The awkward thing about this site is that it asks a binder for two kinds of chemistry at once. One part is the edge of a β-strand, whose backbone is free to pair with a strand from a partner, and whose side chains mix aromatic rings with an acid. Beside it lies a helix that shows a greasy face but also carries an acid of its own. A binder has to cover the oily surface without leaving the charged and polar groups unsatisfied.

The target is a putative ribonuclease H-like domain-containing protein from Rosa chinensis, and the binder is a 63-residue miniprotein. Every structure and every effect on binding described here comes out of a computer; none of it has been tested at the bench.

Target sequence: MLCLNVDGAYVPSLQQGGIGGVLHNEKGEFIVGFAYRVPNVSSAYHTELLDIKSGLEIIQALGITNVALMSDCLEAVKAVTADDQDFSPLGTIVEEIKGLLGELHSIGIHHAYRTANHVAHRLAGFGFDSNIHMEWFFQAPEYGLDALQYDLII
Starting binder sequence: RGEPYVMEFFLPSGPVVEFPLESRENARERIEEFLREVRETLSPEEAELVEKIIRAFEARLLQ

In the starting model, the binder's first strand lies along target residues 133 to 137. Binder residues P4, V6, E8 and F10 make backbone hydrogen bonds to target H133, E135 and F137. Side chains alternate: binder Y5, M7, F9 and L11 reach H133, E135, F137 and F138, while V6, E8 and F10 reach I132, M134, W136 and neighbours. The binder's second helix adds I53 and F57 against the greasy patch, and R60, which forms a salt bridge with target E135. That is the first baseline.

The first design has the mutation P15->A. P15 sits in the binder's second strand and has no lasting contact with the target. The modelled interaction gets stronger, so P15->A joins the baseline. A15 doesn't touch the target either; the one new contact is binder F57 reaching target A61. That is a small change at a distance, and the contacts don't really explain the gain.

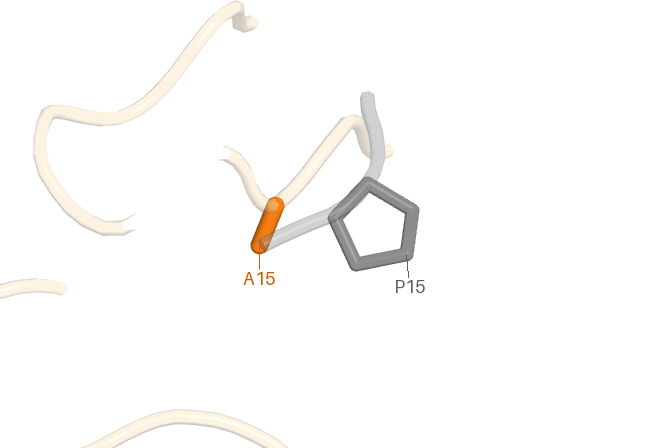
Close-up of P15->A, with the old side chain in gray and the new one in orange; the target would be blue, but none of its residues is close enough to be drawn. Each close-up shows one of several predicted models, with close polar atoms joined by dashes; the text follows the consensus of the predictions, so the two can differ.

Next comes E18->R/P20->V, two more mutations in the second strand, at positions that also stay clear of the target. Predicted affinity rises, and both mutations are carried forward. Neither new side chain touches the target, so the contacts offer no reason, and the two effects can't be separated.

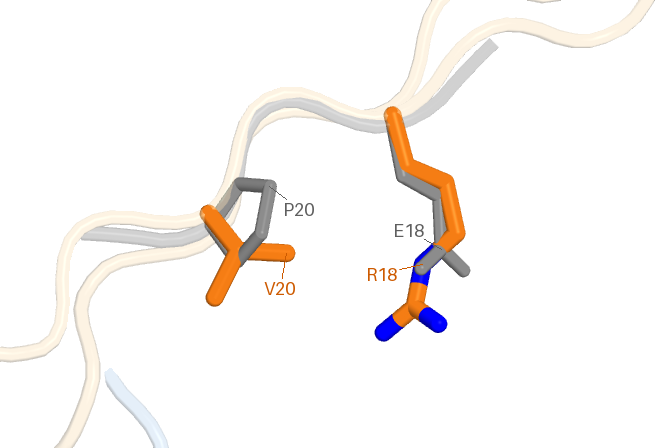
Close-up of E18->R/P20->V, where no target residue is close enough to be drawn.

The next design, E8->K/F10->E, moves to the pairing strand. In the baseline, E8 packs against target M134 and W136 and hydrogen-bonds to W136, while F10 lies against W136 and Q139. This pair is expected to hurt, and the baseline stays put. The backbone hydrogen bonds survive, but K8 keeps only W136 and loses the hydrogen bond to it, and E10 keeps only Q139. A likely reason is that E10 trades an aromatic ring for a charge beside W136, though the share of each mutation is unknown.

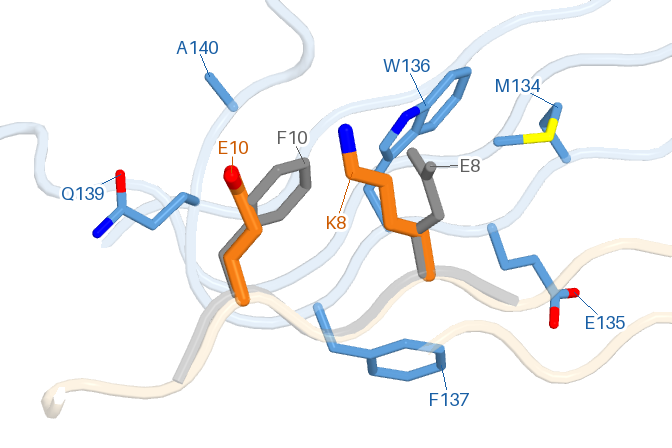
Close-up of E8->K/F10->E with target residues M134, E135, W136, F137, Q139 and A140.

E8->I/I53->F puts a greasy residue at position 8 and a larger one at 53, where isoleucine packs on target L62, F137 and F138. The modelled interaction gets much weaker, and the baseline is unchanged. F53 keeps all three of its partners, and I8 still packs on M134 and W136. What I8 lacks is the hydrogen bond to W136, which its hydrocarbon side chain cannot make, and that may be part of the cost. Binder Y5 also loses E135, even as A56 and R60 pick up new contacts on the target's helix.

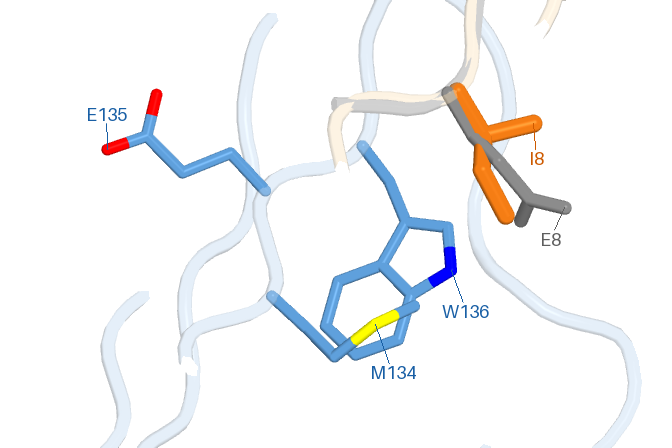
Close-up of E8->I with target residues M134, E135 and W136.

In E8->L/I53->E, position 8 again turns greasy, while the oily spot at 53 receives an acid. Predicted affinity falls sharply, so the mutations are dropped. The model doesn't settle on a trustworthy placement for either new residue, so there are no contacts to interpret. A charge facing L62, F137 and F138 would plausibly be unwelcome, but this design can't prove it.

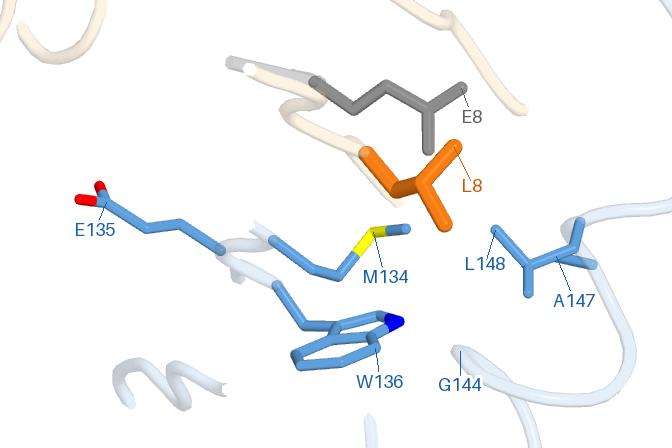
Close-up of E8->L with target residues M134, E135, W136, G144, A147 and L148.

V6->I/E8->G enlarges one strand residue and strips another. V6 packs on target I132 and M134; E8 has the contacts already described. The pair is expected to hurt badly, and the baseline holds. I6 keeps its partners and adds I154, and the backbone pairing persists at both positions. G8, however, has no side chain with which to pack on M134 or bond to W136, which probably matters more than the extra contact at 6, although the two were not tried apart.

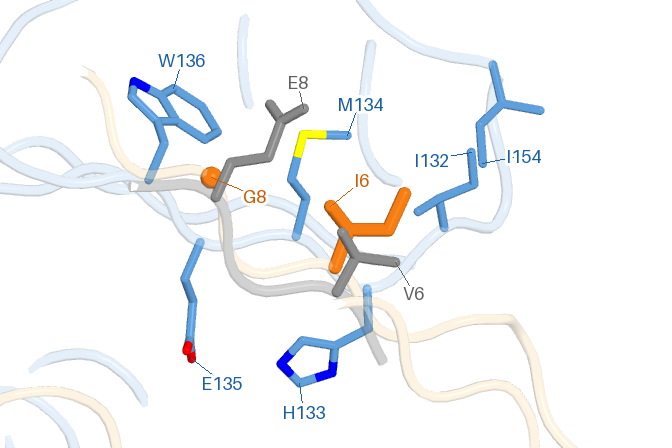
Close-up of V6->I/E8->G with target residues I132, H133, M134, E135, W136 and I154.

With P4->N/F57->N, the strand's entry loop and the second helix change together. P4 gives a backbone hydrogen bond to target H133, and F57 spreads over I58, A61, L62, E135 and F137. The modelled interaction becomes far weaker, and neither mutation is kept. N4 retains its backbone bond, but N57 only grazes A61 and L62. A small polar side chain is likely a poor substitute for a phenyl ring on this greasy patch, though P4->N may contribute too.

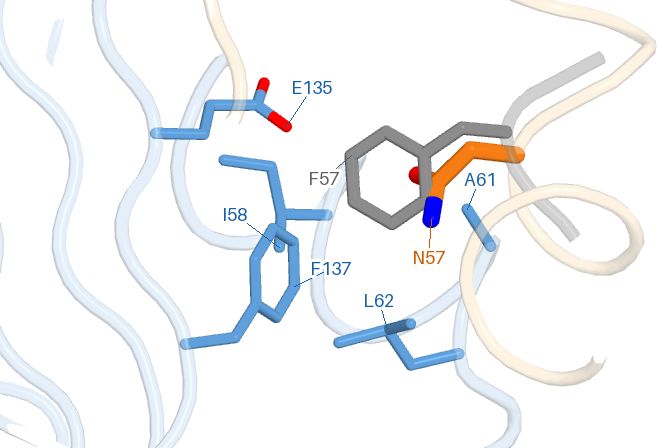
Close-up of F57->N with target residues I58, A61, L62, E135 and F137.

P4->N/M7->K keeps the asparagine and pairs it with a lysine at position 7, where methionine packs on target F137. Predicted affinity drops steeply, so the baseline stands. This one is instructive, because K7 still packs on F137 and even forms a salt bridge with E135. At the same time, binder Y5 loses its packing and hydrogen bond at E135, and E3 loses N131. One guess is that the new charge competes with Y5 for the same acid, but P4->N clouds the picture.

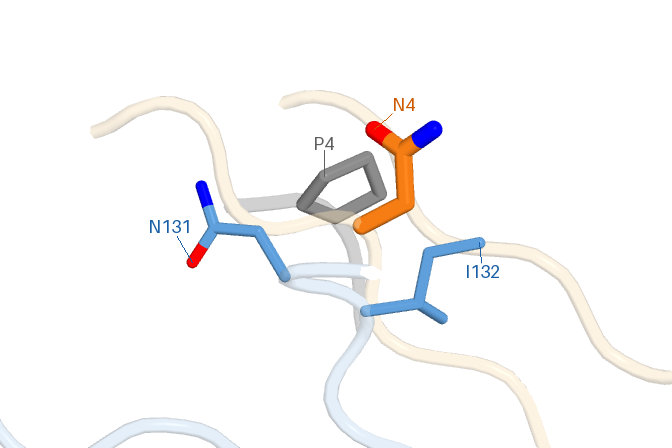
Close-up of P4->N with target residues N131 and I132.

A56->E/R60->E places two acids on the second helix. A56 lightly contacts target A61, while R60 bridges to both E57 and E135. This is predicted to hurt a great deal, and the baseline doesn't move. Neither glutamate gets a reliable position in the model. The simplest inference is charge: R60->E swaps attraction to two target acids for repulsion, with an unknown contribution from A56->E.

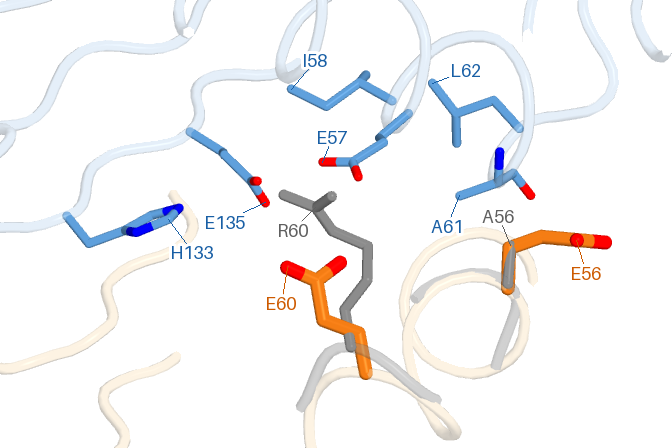
Close-up of A56->E/R60->E with target residues E57, I58, A61, L62, H133 and E135.

E8->R is a single mutation, so it tests position 8 on its own. The glutamate it replaces packs on target M134 and W136 and hydrogen-bonds to W136. Binding is expected to suffer, clearly though not drastically, and E8 stays. R8 keeps the backbone pairing and some packing on W136, but not M134 or the side-chain hydrogen bond. Losing that bond is a reasonable explanation; binder F9 and L11 also lose touch with F138.

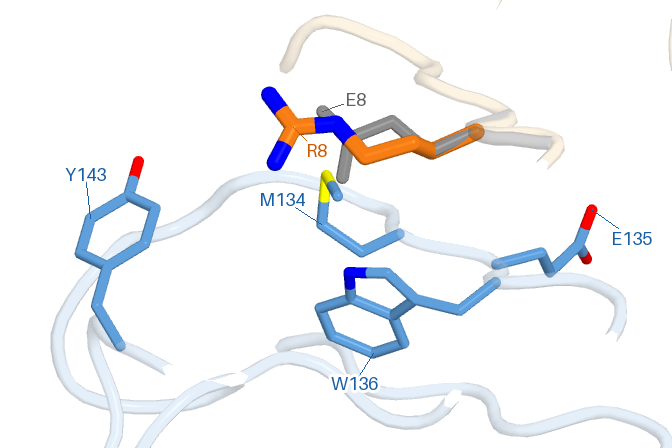
Close-up of E8->R with target residues M134, E135, W136 and Y143.

Y5->T, also alone, shortens a residue that packs on target H133 and E135 and hydrogen-bonds to E135. The modelled interaction gets much weaker, and the tyrosine remains. T5 just brushes H133 and no longer meets E135. Nearby, E3 and R60 gain contacts with H133, but these evidently don't compensate. Threonine is probably too small to replace the ring and its reach to the acid.

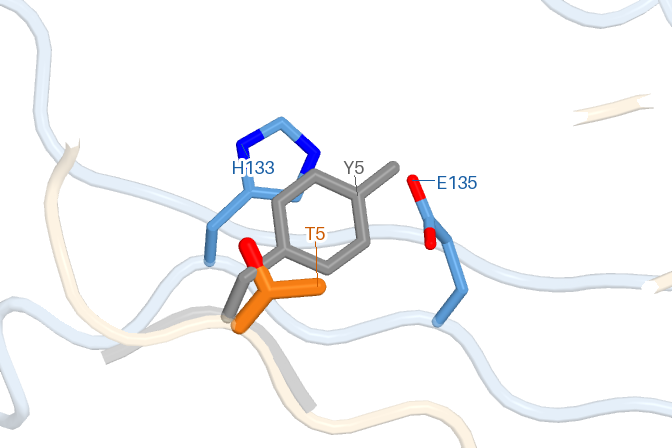
Close-up of Y5->T with target residues H133 and E135.

P4->E tests the loop position by itself; recall that P4's contact is a backbone hydrogen bond to target H133. Predicted affinity falls a long way, and the mutation is left out. The backbone bond is still there, so the direct contact explains nothing. The losses are next door: E3 leaves N131, and Y5 leaves E135. Perhaps giving up proline's rigidity lets these neighbours shift.

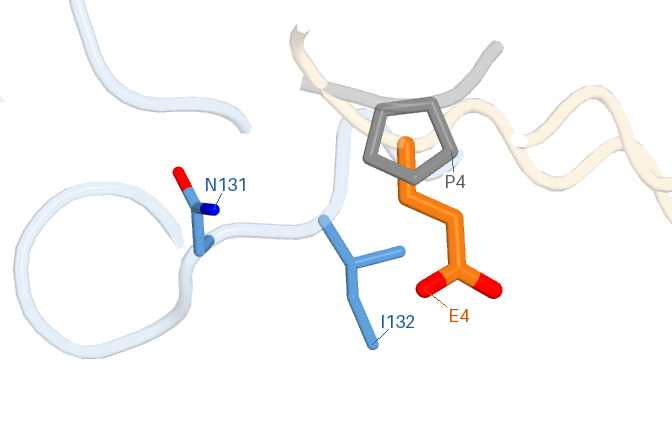
Close-up of P4->E with target residues N131 and I132.

F9->Y adds a single hydroxyl to a ring that packs on target F137 and F138. It looks conservative on paper, yet it is expected to hurt badly, so F9 stays. Y9 keeps F137 but loses F138, and binder F57 lets go of A61. The added polarity probably sits poorly among phenylalanines.

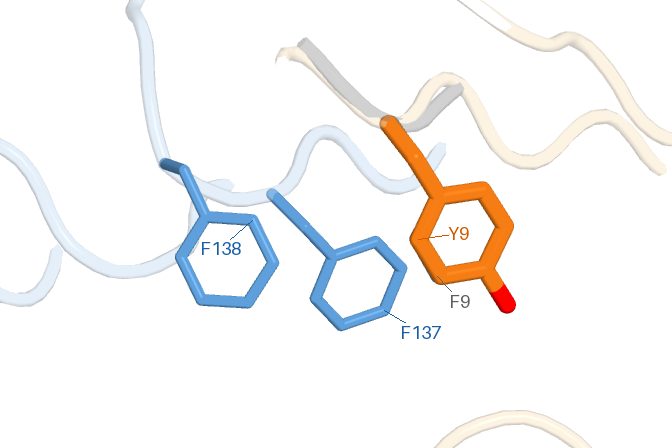
Close-up of F9->Y with target residues F137 and F138.

P4->N/Y5->I returns to the start of the strand, replacing the proline with its backbone bond to H133 and the tyrosine that serves H133 and E135. The modelled interaction is far weaker, and the baseline is kept. N4 holds the backbone bond, and I5 still packs on H133. Isoleucine is bulkier than threonine but equally unable to hold E135 here, which suggests that greasy bulk alone doesn't replace tyrosine, with the caveat that P4 changed as well.

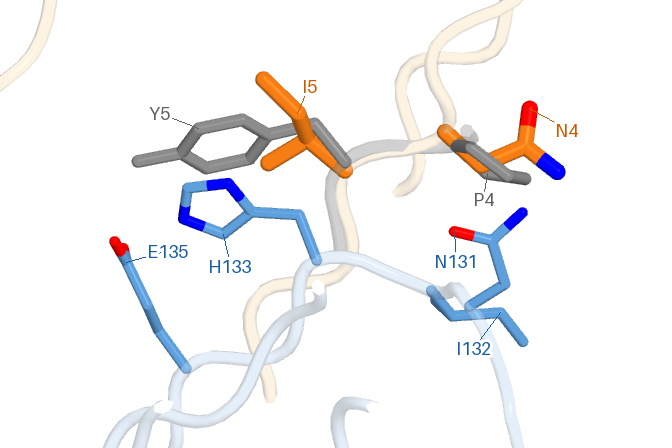
Close-up of P4->N/Y5->I with target residues N131, I132, H133 and E135.

P4->Y/R60->S puts a large ring in the loop and a short, neutral side chain where R60 bridges to target E57 and E135. Predicted affinity falls heavily, and both mutations are discarded. The model gives no dependable placement for Y4 or S60. Serine carries no charge to offer the two acids, which may account for some of the loss, but the proline's part can't be split off.

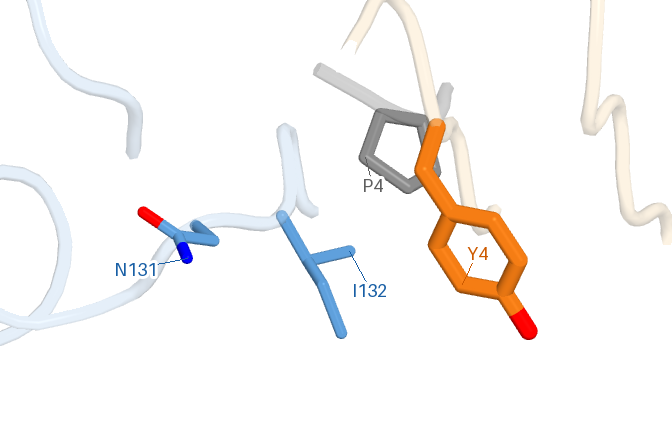
Close-up of P4->Y with target residues N131 and I132.

E22->P/A56->L joins a loop mutation to one in the second helix. E22 has no lasting contact with the target, and A56 only skims A61. The modelled interaction gets stronger, and both mutations enter the baseline. P22 remains clear of the target, while L56 now packs on L62. More greasy surface against a leucine is a sensible reason, but E22->P could be helping too.

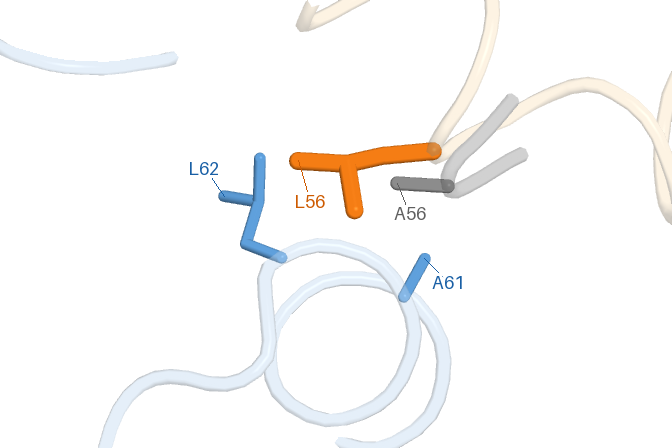
Close-up of A56->L with target residues A61 and L62.

I53->V/L56->A trims two greasy residues on that helix. In the updated baseline, I53 packs on target F137 and L56 on L62. Together they are predicted to weaken binding, by a plain rather than a drastic margin, so neither is adopted. V53 touches both F137 and F138, and A56 lightly meets A61 and L62, so the number of partners isn't the issue. Smaller side chains probably cover less of the oily surface.

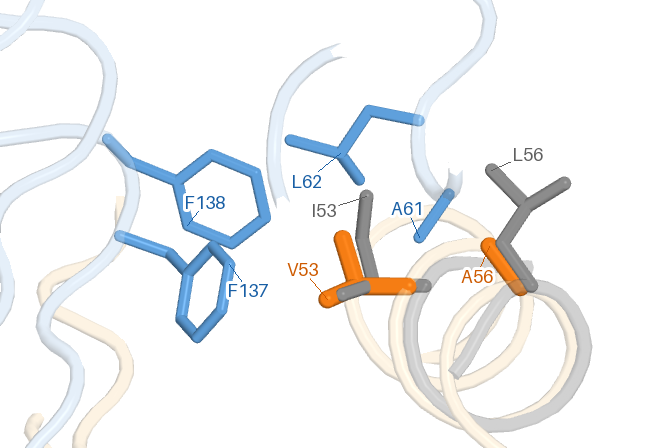
Close-up of I53->V/L56->A with target residues A61, L62, F137 and F138.

E8->G/L56->P alters the strand and the helix at once. E8 now packs on target W136 and hydrogen-bonds to it, and L56 packs on L62. The pair is expected to hurt severely, and the baseline survives. G8 keeps only its backbone bonds to E135 and F137, P56 moves its contact to A61, and F9 loses F138. The missing side chain at 8 is again a likely factor, with an unknown share due to the proline.

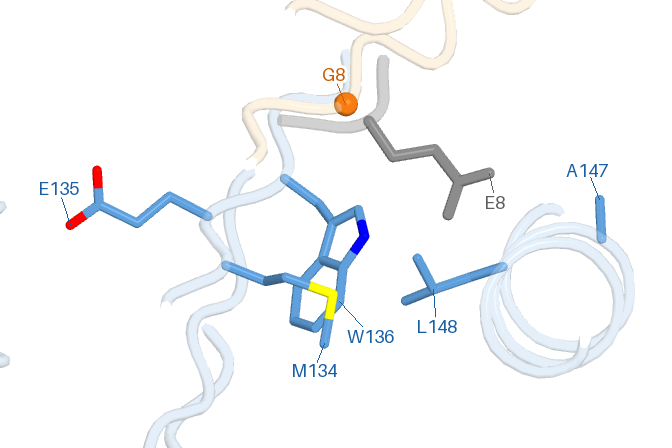
Close-up of E8->G with target residues M134, E135, W136, A147 and L148.

The best design overall is therefore the baseline carrying P15->A, E18->R, P20->V, E22->P and A56->L, with a predicted affinity far above that of the starting binder.

Final binder sequence: RGEPYVMEFFLPSGAVVRFVLPSRENARERIEEFLREVRETLSPEEAELVEKIIRLFEARLLQ

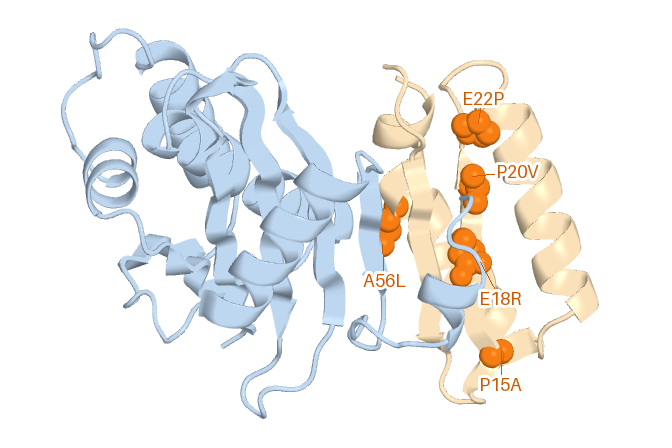
The whole final complex, with the target in pale blue, the binder in pale orange, and the side chains that differ from the start as orange spheres.

So what does this target want from a binder? First, a strand that pairs with the backbone at H133, E135 and F137. That pairing isn't enough, though: it persists in many of the designs that are predicted to do worse, so the side chains have to be right too.

At position 8 the predictions favor glutamate, which can hydrogen-bond to W136. Arginine alone weakens the modelled interaction, and lysine, isoleucine, leucine and glycine all appear in weaker designs, though always with a second mutation. At position 5 they favor tyrosine, which both packs and hydrogen-bonds at E135; threonine fails alone, and isoleucine fails alongside P4->N. At position 9 they favor a purely greasy ring, since even one hydroxyl is costly. Proline is favored at position 4, where glutamate alone is predicted to hurt, for reasons the contacts only hint at.

On the helix, the predictions favor a large aromatic at 57 and greasy side chains at 53 and 56, facing I58, A61, L62, F137 and F138. They also favor a positive charge at 60 to answer E135. The support here is softer, because every mutation at these four positions came with another. The same doubt covers keeping methionine at 7 and phenylalanine at 10, and V6 was only changed together with E8.

What to avoid, on these predictions, is an acid near E57 and E135, polar groups in the greasy patch, and trading away a hydrogen bond for plain bulk. Finally, don't ignore positions that never touch the target: P15->A alone, and E18->R with P20->V, are predicted to help, even though the contacts can't say why.